# Side-chain swaps in a nanobody against a Bacteroidota translation initiation factor

A glutamate at the end of a helix, flanked by hydrophobic side chains and further acidic residues, marks the binding site on this translation initiation factor from Bacteroidota. The target sequence may represent a single domain, and the binder is a 113-residue nanobody.

Target: MKKKNNSGMVYSTNPNYTFEEQESSATTPEPEEQLLYVERDRKGRKGKTATLIAGFEGAEEDLKELARVLKAKCGVGGTAKNGEIIIQGDLRDKILGILQSEGYKVKKRGG

Starting nanobody: QVQLQESGGGLVQAGGSLRLSCAASGNTFESPSMGWYRQAPGKEREFVAAIRLFDRTNYADSVKGRFTISRDNAKNTVYLQMNSLKPEDTAVYYCASYKGTYWGQGTQVTVSS

A model of the two together, with the target as the first chain:
Amino acid sequence: MKKKNNSGMVYSTNPNYTFEEQESSATTPEPEEQLLYVERDRKGRKGKTATLIAGFEGAEEDLKELARVLKAKCGVGGTAKNGEIIIQGDLRDKILGILQSEGYKVKKRGG
Amino acid sequence: QVQLQESGGGLVQAGGSLRLSCAASGNTFESPSMGWYRQAPGKEREFVAAIRLFDRTNYADSVKGRFTISRDNAKNTVYLQMNSLKPEDTAVYYCASYKGTYWGQGTQVTVSS
């Protein structure tokens, strides 16, 4: 029995390719090696809600780049520092999806 | 859903260059990480290049030094600059999301000797 799938969905045998050779000096772990947390953040916001992403391990410039991606995808503002990203709005589910699509392990926490 | 569209393929002489583009569209494009794959007639599809977060790039050994993957996040577009092309680079080139969930329909690249 032949399995041919050329209708725009192509079977991939290795979505987690092992072409990580020559990255021995990298300081930011791969997304699959990290656990991120996504939670509501209402601290000091007068009843408004932001979304906090915590647990990022890696270089500050990489944290800022991740924040830039999240801000662009969500169409809102935000900040990043000290391993945390704050994105304006109550966007936990959308941000969880974006992070998981990059290979991060992600849990919602807080309420 | 996400739709991926390749462009820029064509016929080129050995030693020449082409730049492929992969434009992502749709209201649910979730991953900025993308890759290029290719399939020559009678062969299995093989990995060519990928770009992930933090501009981390990976290349197949057969294309290192000749191909460069890059990204324009404002345009949701990934590029593959192919220099010093060889007849063995002849294939249909596909772009795909990092997890292989979405694939383009492919663009033909033919390198004549």
């Amino acid at each position: 029995m032949k399995k041919k799938n050329n209708s725009g969905m192509v079977y991939s045998t290795n979505p987690n390719y092992t072409f990580e050779e020559q990255e021995s000096s990298a300081t930011t772990p791969e997304p699959e090696e990290q656990l991120l947390y996504v939670e509501r953040d209402r601290k000091g916001r007068k009843g408004k809600t932001a979304t906090l992403i915590a647990g990022f391990e890696g270089a500050e410039e990489d944290l800022k780049e991740l924040a830039r991606v999240l801000k662009a995808k969500c169409g809102v503002g935000g900040t990043a520092k000290n391993g945390e990203i704050i994105i304006q709005g109550d966007l936990r589910d959308k941000i969880l999806g974006i992070l998981q699509s990059e290979g991060y392990k992600v849990k919602k926490r807080g309420g | 859903q996400v739709q991926l569209q390749e462009s820029g393929g064509g016929l080129v002489q050995a030693g020449g260059s082409l730049r492929l583009s992969c434009a992502a569209s749709g209201n649910t494009f979730e991953s900025p990480s993308m890759g290029w794959y290719r399939q020559a007639p009678g062969k299995e599809r093989e990995f060519v290049a990928a770009i992930r977060l933090f501009d981390r790039t990976n290349y197949a050994d057969s294309v290192k030094g000749r191909f460069t993957i890059s990204r324009d996040n404002a345009k949701n577009t990934v590029y593959l600059q192919m220099n010093s092309l060889k007849p063995e680079d002849t294939a249909v080139y596909y772009c795909a999301s990092y997890k292989g969930t979405y694939w383009g329909q492919g663009t033909q690249v033919t390198v004549s000797s």

Structures and effects on binding all come from computational prediction, and none is measured. Numbering is sequential along each chain and follows no antibody scheme. Every swap is in the binder, and each variant is built on and compared with the template, the best design up to that point.

## The binder's loops around target E102

The first variant combines S31->R in CDR1 with Y98->L in CDR3. S31 rests against target S101 and hydrogen-bonds to target E102, while Y98 hydrogen-bonds to target E32. This form is predicted to perform far worse than the template. It has no reliable placement on the target, and the loss of either hydroxyl could contribute.

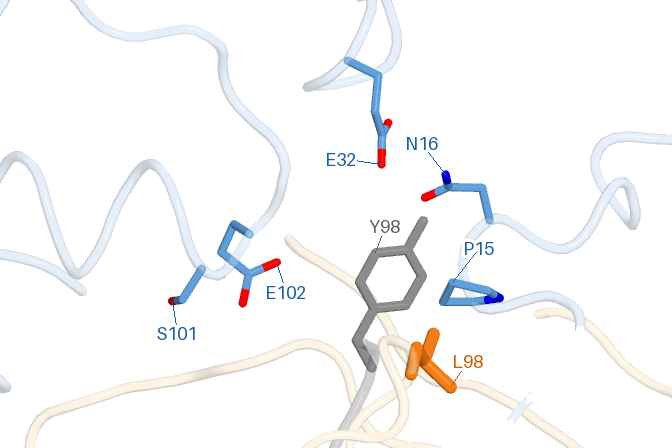
Y98->L overlaid on the earlier pose near target E32, S101 and E102, with the old side chain gray, the new one orange and target residues blue. Throughout, dashed lines are the polar contacts of just the one model drawn; the text counts only contacts that most of the models share.

S31->L replaces the same serine, alongside D55->G at a CDR2 position with no stable contact. The modelled effect on binding is strongly detrimental, and the docking becomes uncertain. Leucine may be too bulky here, or glycine may loosen CDR2.

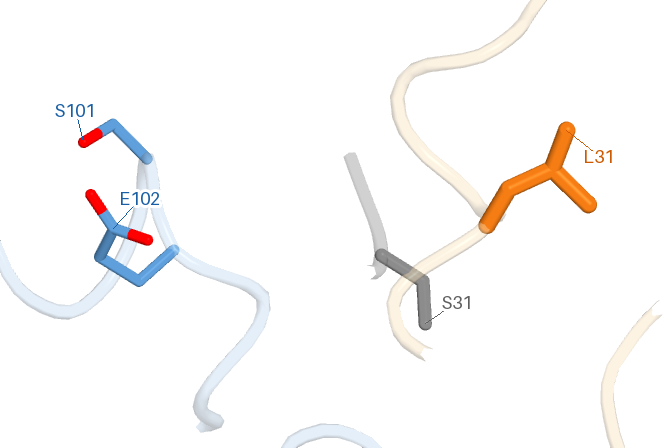
S31->L beside target S101 and E102.

R52->K and F54->E both alter CDR2. R52 forms salt bridges with target E30 and E32, touches target P31 and hydrogen-bonds to the target E102 backbone; F54 lies against target T28, F56, D62 and E65. The pair is predicted to weaken binding greatly, leaving no dependable pose. Lysine keeps the charge but lacks arginine's hydrogen-bonding span, and glutamate probably faces repulsion from the nearby acids.

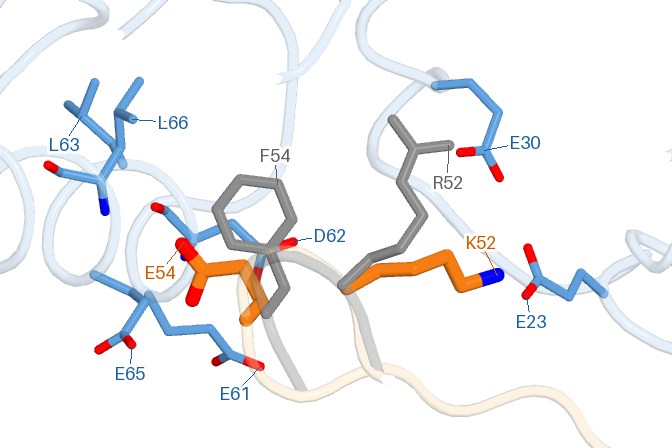
R52->K and F54->E overlaid on the earlier pose near target E30, D62, E65 and L66.

S33->N changes a serine that hydrogen-bonds to target E102 through both backbone and side chain. It comes with G100->F, at a CDR3 position without lasting contact. The computed affinity comes out far behind the template's. No clear complex emerges, possibly because one or both larger side chains crowd the interface.

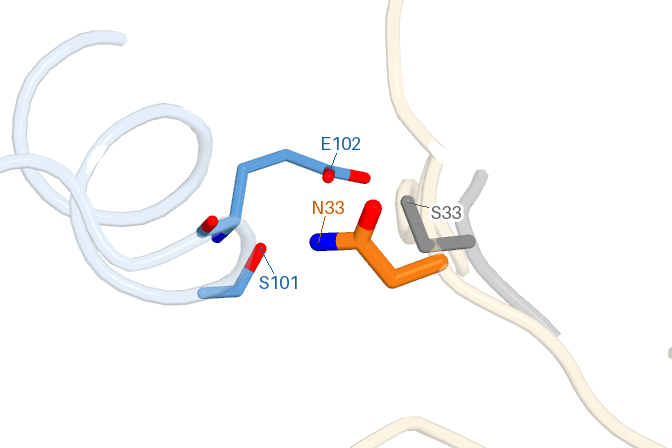
S33->N overlaid on the earlier pose beside target S101 and E102.

S31->T alters the serine at target S101 and E102, and P32->R replaces a proline resting on target V69. In silico, affinity declines sharply relative to the template, and the binder's position is unresolved. Threonine retains a hydroxyl, so the likelier cause is a charge placed near target V69 and K73.

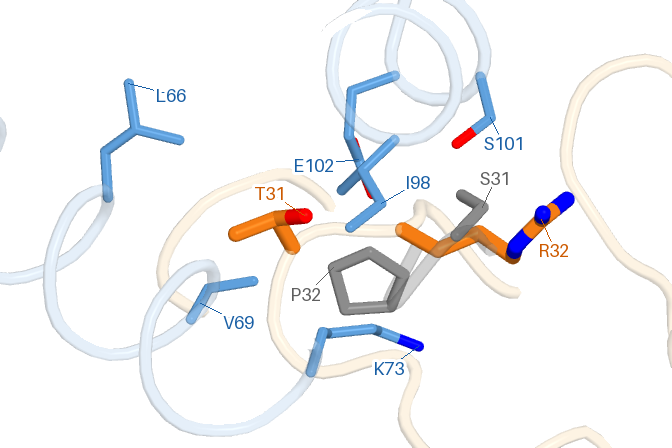
S31->T and P32->R overlaid on the earlier pose near target V69, K73, S101 and E102.

R52->L removes the arginine that pairs with target E30 and E32, while L53->I reshapes a side chain lying against target E102. With both installed, the nanobody is expected to be a much inferior binder. The model cannot place it reliably, plausibly because leucine forms no salt bridges, although the isoleucine may also matter.

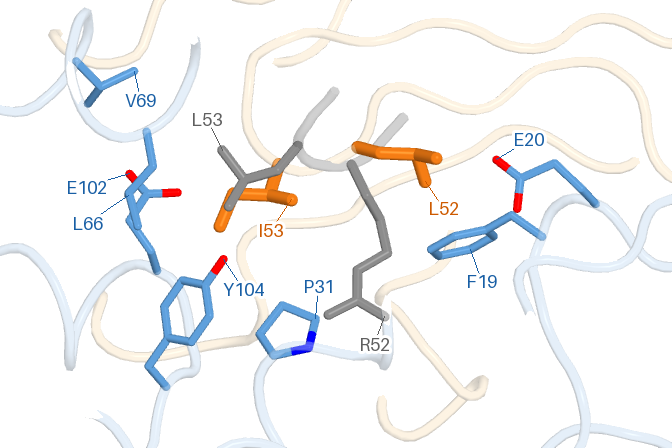
R52->L and L53->I near target P31, L66, E102 and Y104.

P32->D, made alone, replaces the proline on target V69. This form is predicted to perform far worse than the template and has no settled pose. A carboxylate probably suits neither the nonpolar valine nor the nearby target E102.

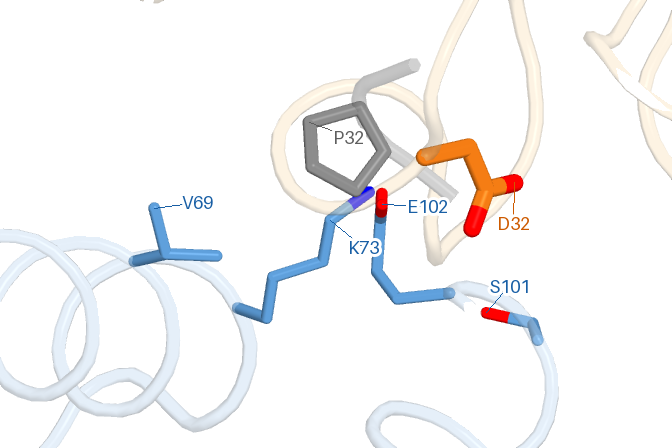
P32->D overlaid on the earlier pose near target V69, K73 and E102.

## CDR3 and the edges of the interface

D55->N neutralizes a residue with no stable contact, and Y98->F removes the hydroxyl that bonds to target E32. The predicted effect on binding is favorable, and this variant becomes the template. The pose shifts: F98 lies against target E102, while N55 still has no regular partner. Less negative charge near an acidic surface may help, as may the ring's new position, but the two contributions cannot be separated.

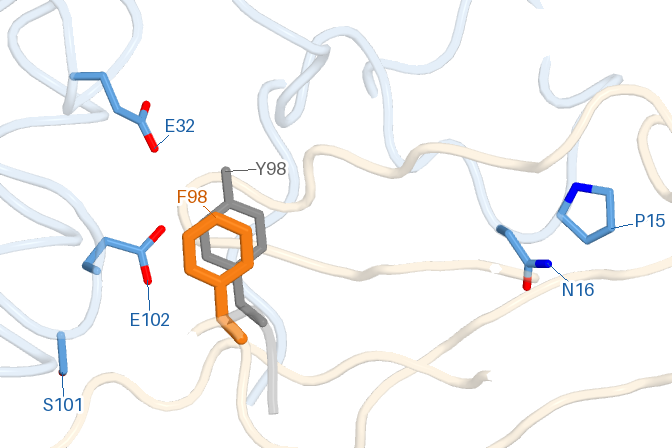
Y98->F near target E32, S101 and E102.

E30->R changes a CDR1 residue whose backbone now hydrogen-bonds to target K73. R56->K changes an arginine that contacts target T28, bonds to its backbone and forms a salt bridge with target E30. Together they greatly weaken modelled binding, and the pose is uncertain. The new arginine may be repelled by target K73, or lysine may fail to reproduce R56's contacts.

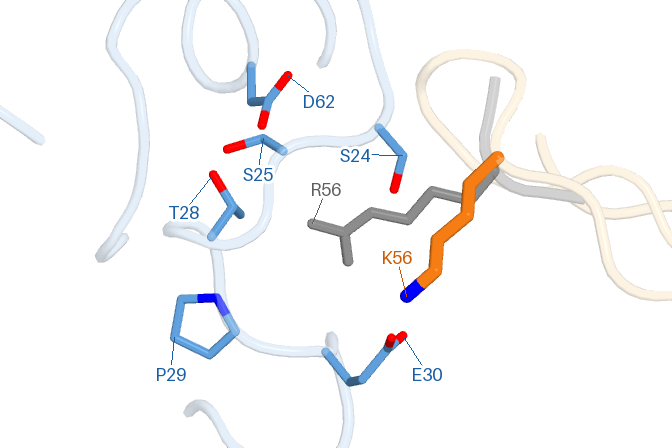
R56->K overlaid on the earlier pose near target T28, P29, E30 and D62.

## CDR1 and R52 at the target helices

F29->S removes a ring that lies against target K94, and P32->F replaces the proline on target V69. The predicted affinity comes out ahead of the template's, and both swaps are carried forward.

S29 only grazes target K73, K94 and I98. F32 keeps the contact with target V69, and the backbones of F32 and S33 gain hydrogen bonds to target E102. In exchange, that glutamate loses a salt bridge with R52 and a backbone bond from L53, both present in the previous template. A large nonpolar ring plausibly suits this patch better than the charged residues tried at position 32, though S29 may share the credit.

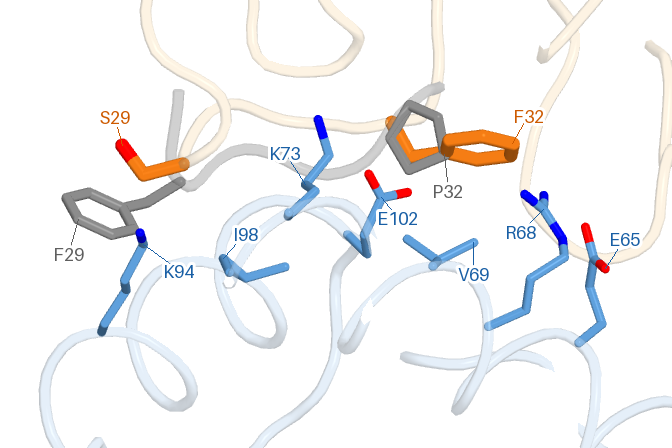
F29->S and P32->F near target V69, K73, K94, I98 and E102, with the old binder overlaid on the new pose.

S31->V, made alone, replaces a serine that by now only brushes target K73, S101 and E102. In silico, affinity improves greatly, and this variant becomes the template.

The V31 backbone hydrogen-bonds to target K73. Binder S29 settles against target I98 and binder E30 against target G97 and I98, while F32 loses its backbone bond to target E102. Because the new bond does not involve the side chain, valine probably acts by reseating the loop. Arginine, leucine and the similarly shaped threonine each came with a second swap in the starting design, so they do not show that only valine fits.

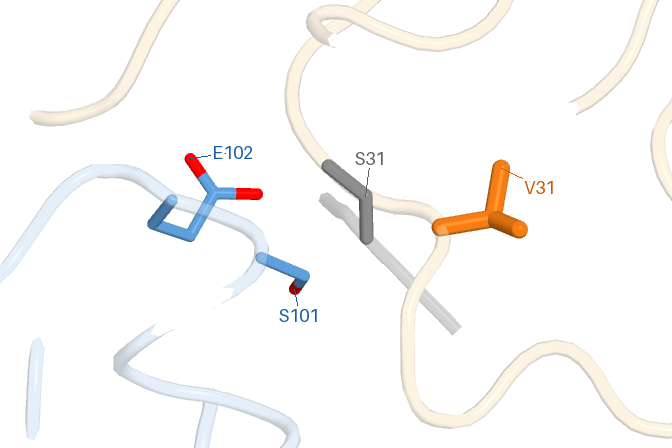
S31->V beside target S101 and E102.

F32->M replaces the ring now lying against target V69, K73 and E102. R52->D replaces the arginine that touches target P31, pairs with target E32 and bonds to the target E102 backbone. With both installed, the design is expected to be a much inferior binder. It has no trustworthy pose, and charge reversal beside the target's glutamates is the likelier cause.

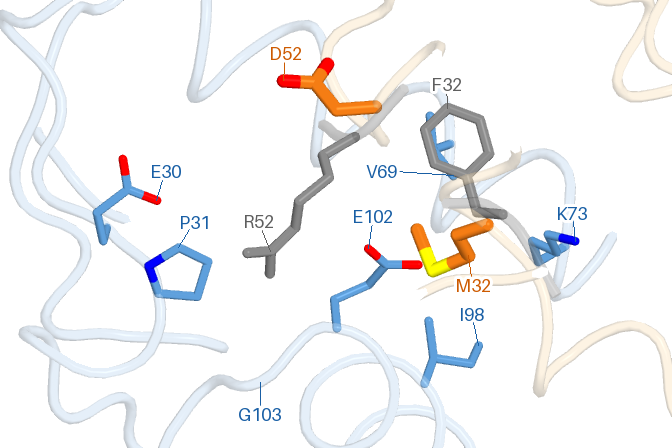
F32->M and R52->D near target E30, P31, V69, K73 and E102.

S33->K changes the serine bonded to target E102, and R52->F changes the arginine paired with target E32. This form is predicted to perform far worse than the template, without a well-defined complex. Lysine complements glutamate in charge but may be too long for so close a contact, and phenylalanine cannot supply arginine's polar bonds.

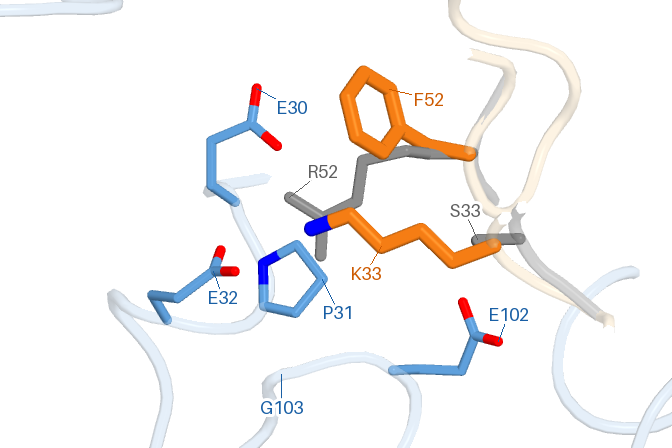
S33->K and R52->F overlaid on the earlier pose near target P31, E32 and E102.

## The CDR2 tip and the aromatic contacts

N55->Q lengthens a side chain that has no regular target partner. The computed effect on binding is about neutral, and the template keeps N55. Q55 reaches target E65 with a hydrogen bond, which may add little because water competes for such partners.

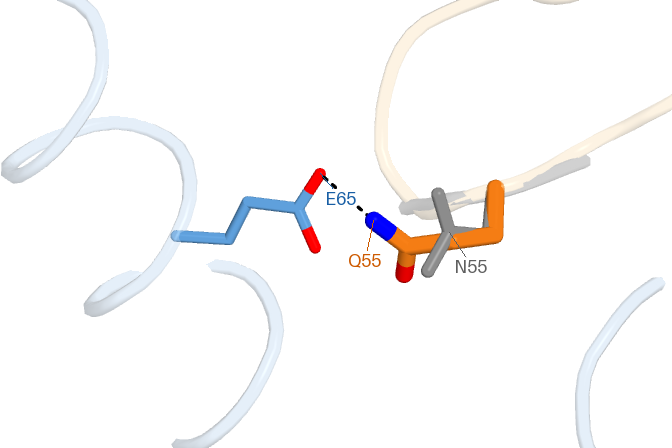
N55->Q beside target E65.

F98->G removes the ring that lies against target E102. This swap alone is predicted to weaken binding greatly, and the placement becomes unreliable. The ring probably supports the interface, although glycine may also make CDR3 too flexible.

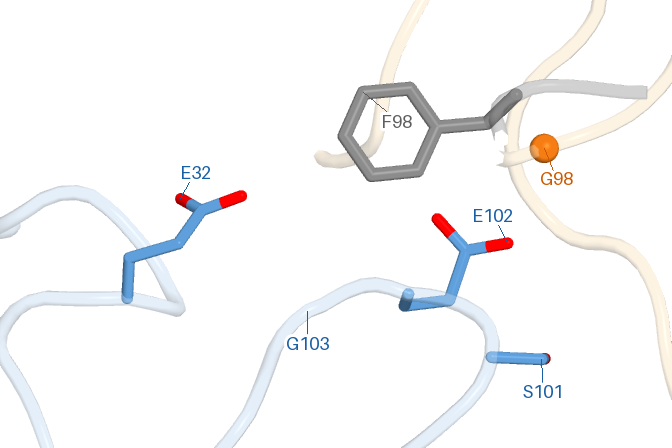
F98->G overlaid on the earlier pose near target E32, S101 and E102.

F54->A trims the ring held among target T28, F56, D62 and E65. The modelled affinity comes out far behind the template's, and no convincing pose remains. A methyl group presumably leaves most of this hollow empty.

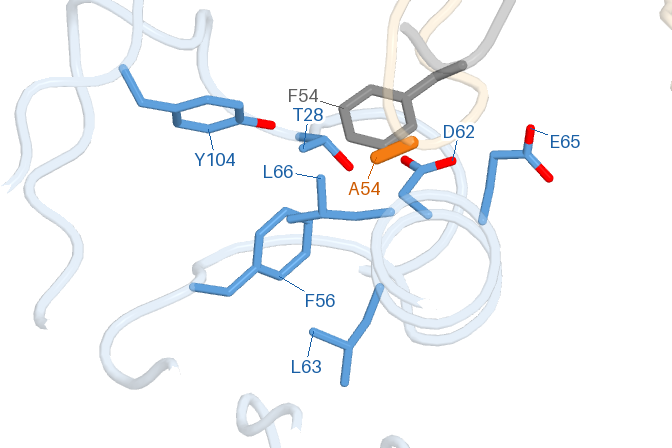
F54->A among target T28, F56, D62, E65 and L66.

F54->N puts an amide in the same hollow, while S29->Y enlarges the serine resting on target I98. In silico, affinity declines steeply, and the docking is again ambiguous. Loss of the ring could suffice, as the alanine variant suggests, so the tyrosine's effect is unknown.

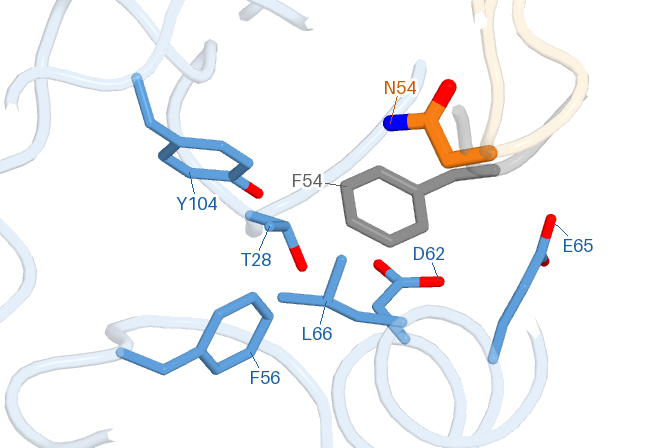
F54->N overlaid on the earlier pose near target T28, F56, D62 and E65.

S29->T modifies the serine on target I98, and R56->Y replaces the arginine that engages target T28 and E30. With both installed, the nanobody is expected to be a much inferior binder.

Here the contacts can still be read. T29 touches target K94 and I98, Y56 touches target K4 and keeps the bond to the target T28 backbone, and F54 gains contact with target L66. The salt bridge to target E30 is gone, which may outweigh these additions, though the threonine could also contribute.

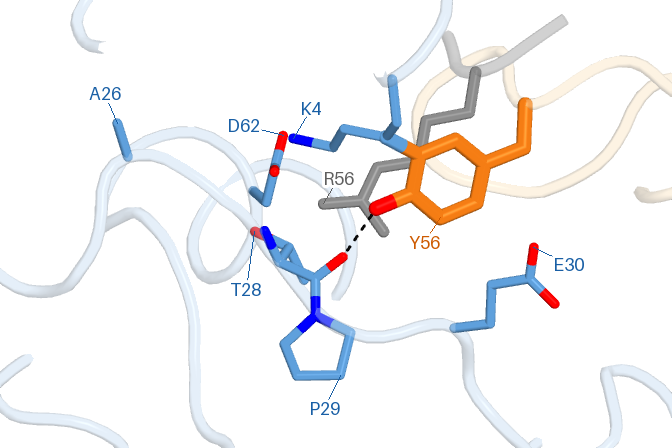
R56->Y near target K4, T28, P29 and E30.

## The complete interface

The best design is the template established by S31->V, which also carries F29->S, P32->F, D55->N and Y98->F. Its predicted binding is far better than that of the starting nanobody, and its interface is modelled with confidence.

Final nanobody: QVQLQESGGGLVQAGGSLRLSCAASGNTSEVFSMGWYRQAPGKEREFVAAIRLFNRTNYADSVKGRFTISRDNAKNTVYLQMNSLKPEDTAVYYCASFKGTYWGQGTQVTVSS

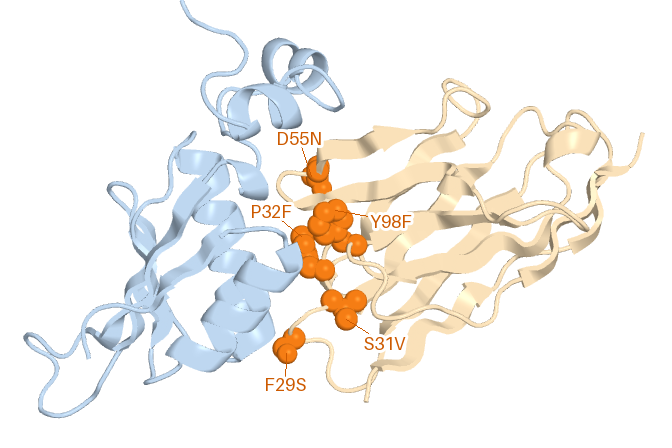
The final complex, with the target pale blue, the binder pale orange and the side chains that differ from the start shown as orange spheres.

The predictions favor a binder that surrounds target E102, with a small hydrogen-bonding serine at position 33 and nonpolar packing from F32, L53 and F98. Along the helices, they favor a compact V31 and the combination of small S29 with aromatic F32. This arrangement puts CDR1 against target V69 and I98, with backbone bonds to target K73.

In CDR2, they favor an aromatic ring at position 54, beside target F56, and arginines at positions 52 and 56 for target E32 and E30, respectively. The case for the arginines is less direct, because each was replaced only alongside another swap. Position 55 accepts either asparagine or glutamine.

The changes to avoid, by these predictions, are stripping the rings at 54 or 98 and placing an acid at 32. Paired swaps also caution against arginine at 32, longer side chains at 33 and the loss of either CDR2 arginine.